# Editing a minibinder against a twin-arginine translocation signal protein

A tryptophan juts from a helix on this target, next to a strand whose backbone is open for pairing. The target is a Hyphomicrobiales protein annotated as a twin-arginine translocation pathway signal, possibly a single domain of it, and the design is a 68-residue minibinder. Every structure and binding effect here is computed, not measured.

Target: MTHPSRRALLLGGLAALAASPSHAQVQGFGTIEVDVRPLQARGAGMAADLLRQVIGTEARTMFADRIVRGGPRLVVVLNTLQMSAYAGDGEGPFRGGGGGGNDYLDGEALILGPRGEVLRRVPQLFVQPSNAGGAWFDPESERRRVIELGRNYTAWLRRTLG

Starting design: MKLRLKVKERKYNVHINRLPGGSFSVVVVPEEDDDDDDDDDDERDDLMEEANELAKALRRGRFREEDE

Backbone model:
Amino acid sequence: MTHPSRRALLLGGLAALAASPSHAQVQGFGTIEVDVRPLQARGAGMAADLLRQVIGTEARTMFADRIVRGGPRLVVVLNTLQMSAYAGDGEGPFRGGGGGGNDYLDGEALILGPRGEVLRRVPQLFVQPSNAGGAWFDPESERRRVIELGRNYTAWLRRTLG
Amino acid sequence: MKLRLKVKERKYNVHINRLPGGSFSVVVVPEEDDDDDDDDDDERDDLMEEANELAKALRRGRFREEDE
């Protein structure tokens, strides 16, 4: 059974079609927000809060040249975070568990108009090695992994939104 | 390095980046549009699985690094 398309809502909000395809210009934003509620709903508590802070800070820095008063809202929605329990050098025949030592952050950038209509949606999945936070036995390793995920996720999002 | 991936009739660009120490990160974004249909949870799960398999293959040294 196929889901009804959420694109019907996006098509209903085709203000972008009516308004501005004639303006081939760099994407500007009035505000930048990070929505971690989907992660919180999946139990990612402290990691979700950290991602909100890191991505929020990085996005405001990286998109600083794109802030336009009155512009649309950029909302970075984070949907799925998977972090391997196995942060060590888990490649090769002796490594344990699933994940293979990778961390995953999946989400989407929404560009919203003044009434909350979705003008643009850019999903993005980012995968990085679980050892990005250093040694697995270091109690700060997991925190550094989350920080690196957030920073790199945002850096690539900037490349995508251009 | 850039590859293309197709899941459920939707095309994605896959960007593979070499990291210090010889490991890789992988980024998957839509090739062009976000217009025709939503990606549902099944599609996101499929993308995560494909990205995981690619990341595993990269760790085993199956891909020759190109300066791309």

The binder's third strand lies along that open edge, with V26 and V28 making backbone hydrogen bonds to target V127 and L125. From its second strand, H15 and N17 lean on the tryptophan, W156, while its helix crosses target N102, Y104 and D106. A long acidic loop joins the third strand to the helix.

Each round edits the template, the best design so far, and is judged against it. Edits always refer to binder residues.

## Round 1: L19P+D38N+R60K

L19, on the second strand, rests against target P129, while loop residue D38 and helix residue R60 have no steady partner. The predicted effect is neutral, and the template stays.

P19 gives up the P129 contact, K60 only grazes target G99, and binder R59 loses its hydrogen bond to the backbone of target G100. Those lost contacts appear to be dispensable.

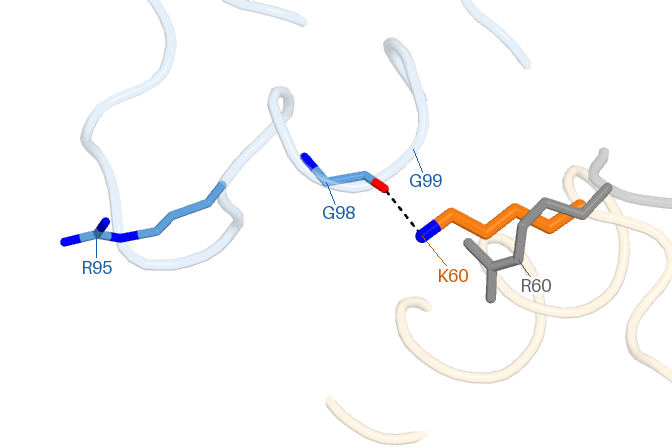
R60K near target R95, G98 and G99, with the old side chain gray, the new one orange and target residues blue. The close-ups each come from a single predicted structure, whose polar contacts are dashed; only those that persist from model to model count as bonds in the text.

## Round 2: R59L

From the helix, R59 hydrogen-bonds to target N102 and the backbone of G100. Leucine here is computed to be strongly unfavorable.

The binder can no longer be placed reliably. Leucine is shorter and its side chain cannot donate hydrogen bonds, so this end of the helix probably loses a polar anchor.

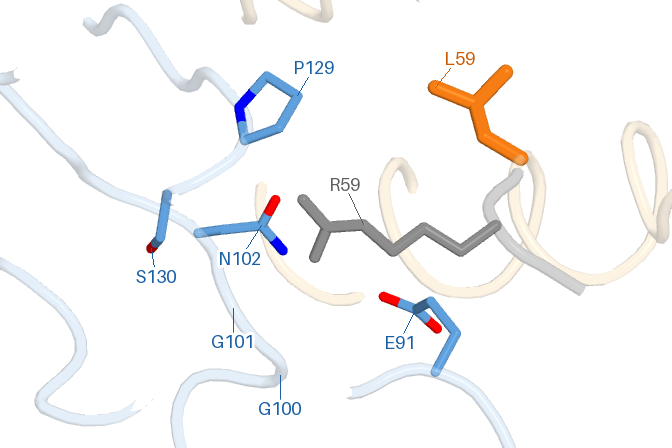
R59L laid onto the template's pose, near target G100, G101 and N102.

## Round 3: V26A+D38K+N52W

V26 pairs with the backbone of target V127, D38 is free of the target, and helix residue N52 lies against target Y104 and hydrogen-bonds to it. The predicted effect is strongly negative.

No trustworthy complex emerges. Tryptophan may be too bulky for a small polar site, and alanine favors strands less than valine does, but the edits cannot be separated.

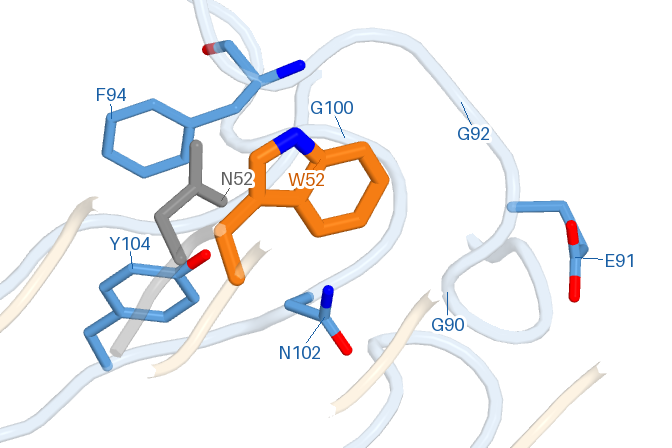
N52W with target F94, N102 and Y104.

## Round 4: V27Y+D34R+M48Q

V27, on the pairing strand, nestles among target Q124, F126 and W156. Helix residue M48 covers target T80, Q82, Y104 and L125, and loop residue D34 has no regular partner. The combination is computed to be very unfavorable.

The binding mode becomes uncertain. Tyrosine could crowd the space beside W156, or glutamine could spoil methionine's nonpolar packing.

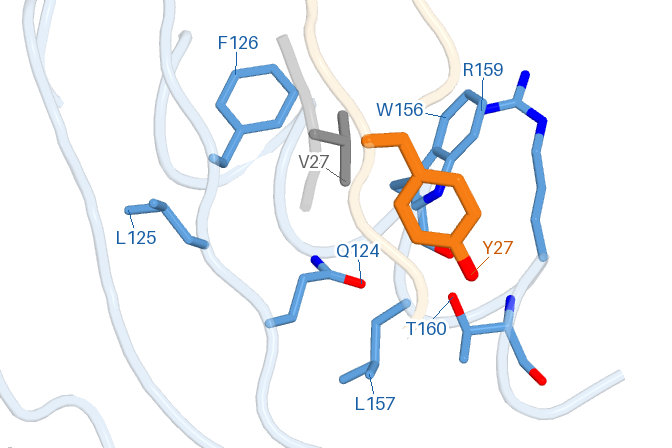
V27Y laid onto the template's pose, among target Q124, F126 and W156.

## Round 5: R10I+R44M+A51G

In the helix, R44 forms a salt bridge with target D106, and A51 brushes target L125 and V127. R10, on the second strand, makes no lasting contact. The predicted effect is negative by a wide margin.

There is no dependable pose to inspect. Methionine cannot form the salt bridge, and glycine tends to loosen helices, so either might contribute.

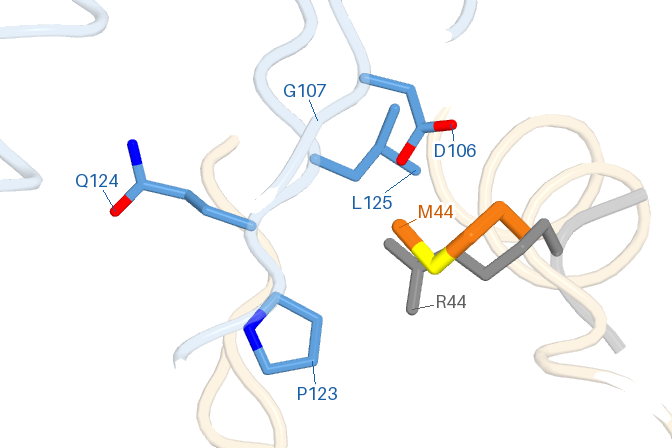
R44M beside target D106, P123 and L125.

## Round 6: H15L+V28F+D38Q

H15 touches target W156, V28 both pairs with and rests on target L125, and D38 is unengaged. Together, the edits are computed to be highly unfavorable.

The model finds no convincing placement. Phenylalanine may be too large where the strands meet, though losing histidine beside the tryptophan could also matter.

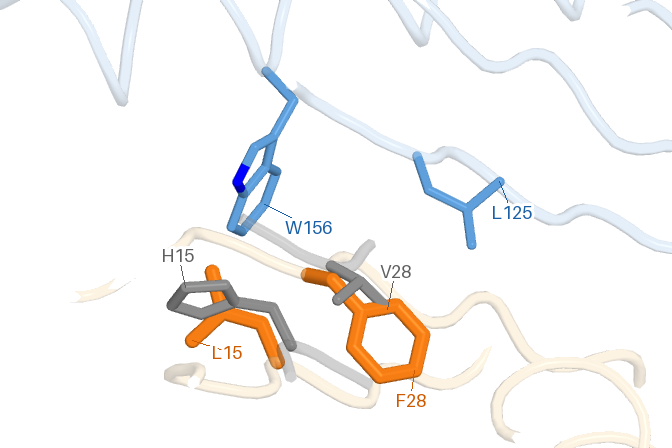
V28F and H15L laid onto the template's pose, with target L125 and W156.

## Round 7: R44S

This time the arginine that bridges to target D106 changes alone. The predicted effect is sharply negative.

The binder loses its well-defined position. Serine has neither arginine's charge nor its reach, which suggests that the link to D106 helps hold the helix in place.

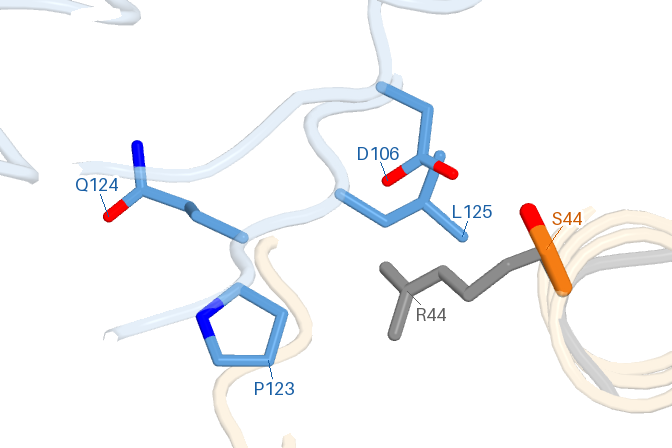
R44S laid onto the template's pose, near target D106, P123 and L125.

## Round 8: V28L+D34E+D37E

V28 sits against target L125, while D34 and D37 are loop residues without stable contacts. This set is computed to be strongly unfavorable.

Once again the pose is unresolved. Since the loop edits preserve charge, suspicion falls on V28L, without proof. Both variants with a larger residue at 28 fare badly, consistent with a need for compact, beta-branched valine.

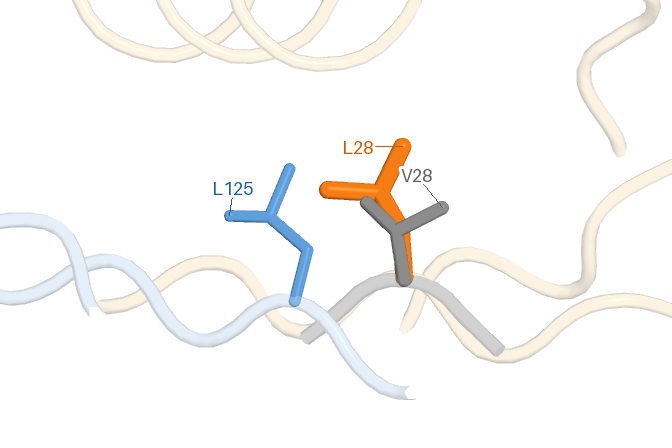
V28L laid onto the template's pose, next to target L125.

## Round 9: V27T+D35P+N52D

V27 contacts target Q124, F126 and W156, loop residue D35 has no steady partner, and N52 hydrogen-bonds to target Y104. The predicted effect is positive, and all three edits enter the template.

T27 stays against Q124 and W156 and adds a hydrogen bond to the tryptophan. D52 hydrogen-bonds to target N102, and P35 skims target V118, L119 and R121. Elsewhere, binder V29 now meets target T160, and binder D33 meets target R120. Threonine offers a hydroxyl on a valine-like shape, a plausible fit here, but no single edit can take the credit.

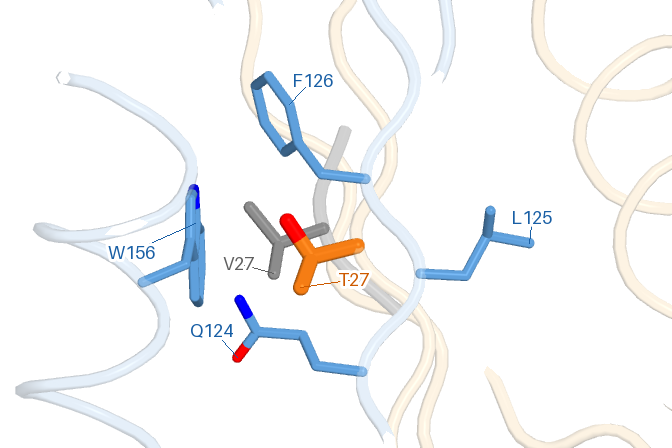
V27T among target Q124, F126 and W156.

## Round 10: A55M

Helix residue A55 only just reaches target N102 and V127. Methionine is computed to be favorable and is carried forward.

M55 spreads across target N102, V127, Q128 and P129. Binder M48 picks up contact with target Q82, while binder S23 lets go of P129. The long, flexible side chain probably fills space that alanine leaves empty.

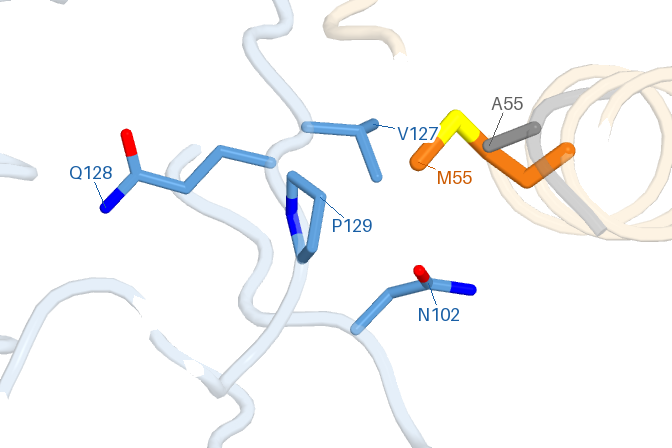
A55M with target N102, V127, Q128 and P129.

## Round 11: R62K

R62 lies late in the helix and has no consistent target contact. The predicted effect is neutral, so the template keeps arginine.

K62 is equally unengaged, as expected for a like-charged swap outside the interface. The hydrogen bond from binder T27 to target W156 disappears in this model, hinting that it is not essential.

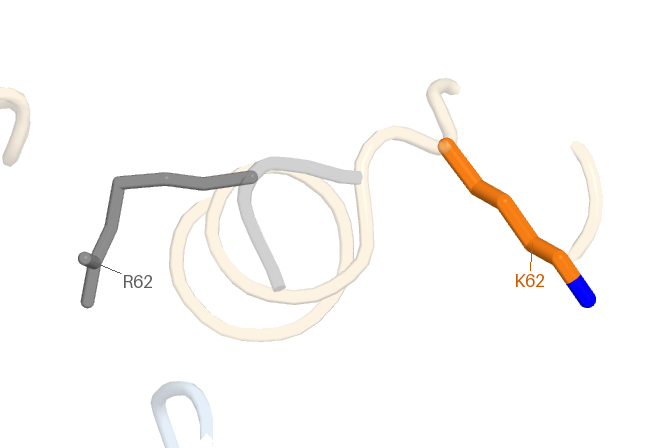
R62K with the old binder laid onto the new pose and no target residue close enough to draw.

## Round 12: G21D+S25N+R44L

G21 sits in a loop with no target partner, strand residue S25 lies against target F126 and Q128, and R44 bridges to target D106. The trio is computed to be very unfavorable.

N25 keeps the same neighbors and D21 finds none. L44 touches D106 but cannot pair with its charge. Binder L19, V29 and D52 also lose their packing against target P129, T160 and Y104, respectively, suggesting a wider loosening.

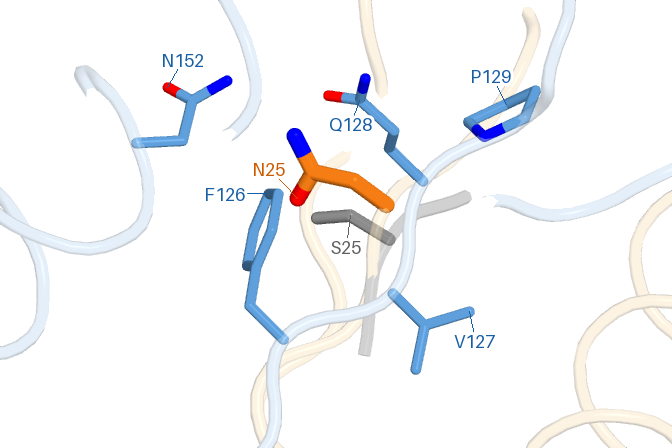
S25N near target F126, Q128 and P129.

## Round 13: R44L

Leucine now replaces the partner of target D106 with no other edit. The predicted effect is negative, though less so than in round 12.

L44 rests against D106 without a salt bridge, and the binder shifts. Nonpolar contact seems a poor substitute for charge pairing. The larger loss in round 12 implies that G21D, S25N or both add a cost there.

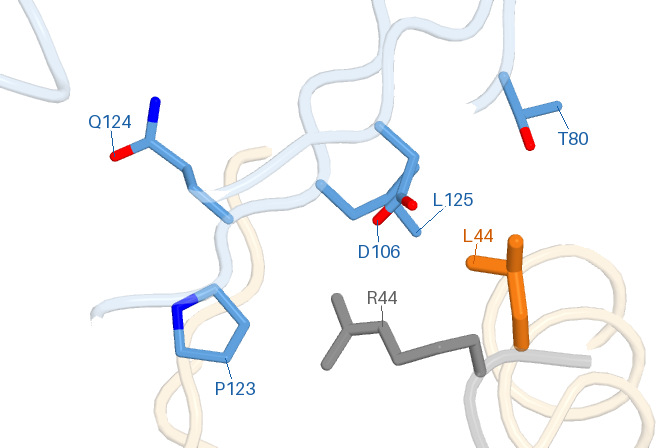
R44L with target T80, D106 and L125.

## Round 14: P30L

P30 ends the pairing strand against target P123. The edit is computed to be unfavorable.

L30 still touches P123, but binder D33 loses a salt bridge with target R120, and binder M55 slips off target Q128 and P129. Proline's rigid backbone may help position the strand and the loop that follows.

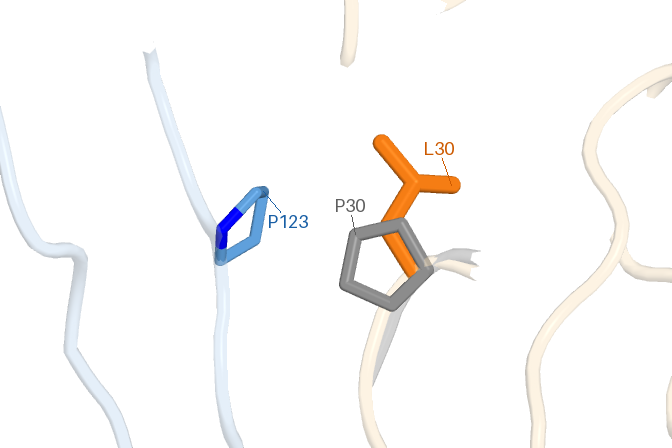
P30L beside target P123, with the old binder laid onto the new pose.

## Round 15: D52N

In the current template, D52 leans on target Y104 and hydrogen-bonds to it. Restoring asparagine is computed to be neutral, and aspartate stays.

N52 keeps those contacts and also hydrogen-bonds to target N102. Negative charge seems unnecessary here, so the gain in round 9 may owe more to its other edits.

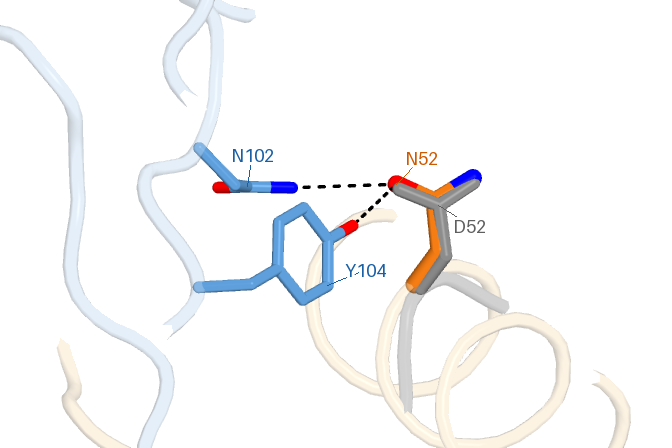
D52N with target N102 and Y104.

## Round 16: D52V

The same aspartate, bonded to target Y104, now becomes valine. The predicted effect is strongly negative.

No reliable arrangement of the complex remains. Valine's side chain cannot hydrogen-bond, and its branching suits helices poorly. Either could explain why it differs from aspartate and asparagine.

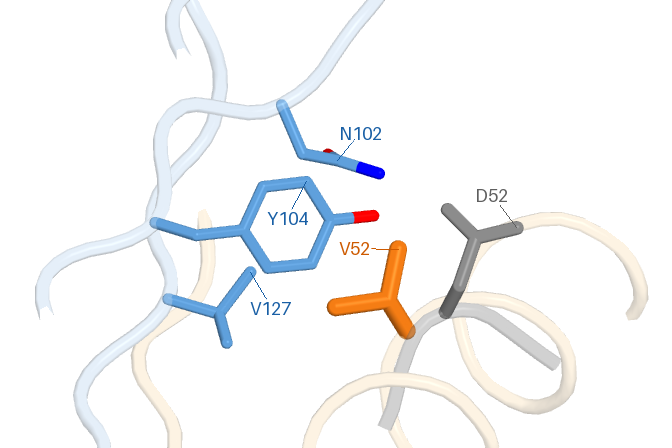
D52V laid onto the template's pose, near target N102, Y104 and V127.

## The resulting design

The best design is the template from round 10, carrying V27T+D35P+N52D+A55M. It is computed to be far more favorable than the start, with a confidently predicted interface.

Final design: MKLRLKVKERKYNVHINRLPGGSFSVTVVPEEDDPDDDDDDDERDDLMEEADELMKALRRGRFREEDE

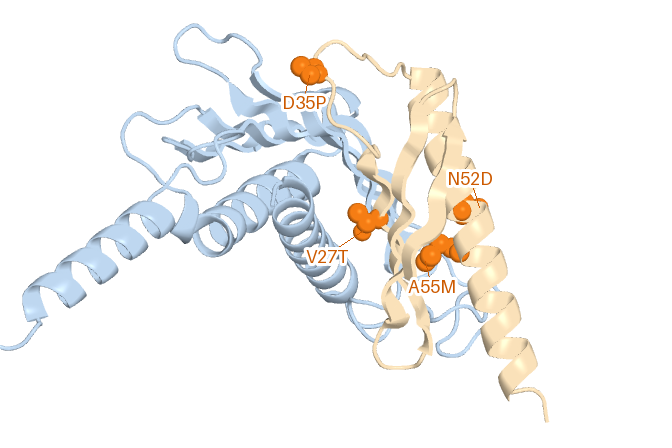
The whole final complex, with the target pale blue, the binder pale orange and side chains that differ from the start as orange spheres.

## What this target wants

The predictions favor a strand that pairs with target L125 and V127 through binder positions 28 and 26. They prefer compact side chains there: valine at 26 and 28, threonine or valine at 27 beside target W156, and proline at 30. Binder H15 and N17 also cover the tryptophan, though neither is tested alone.

Along the helix, they favor arginine at 44 for target D106, aspartate or asparagine at 52 for target Y104, and arginine at 59 for target N102. Methionine at 55 improves predicted binding, probably by filling the space over target V127 to P129, and binder M48 supplies further packing.

The clearest things to avoid are losing the charge at 44, placing nonpolar residues at 52 or 59, and trading P30 for leucine. Larger side chains at 27 and 28 also look risky, although that evidence comes only from combined edits.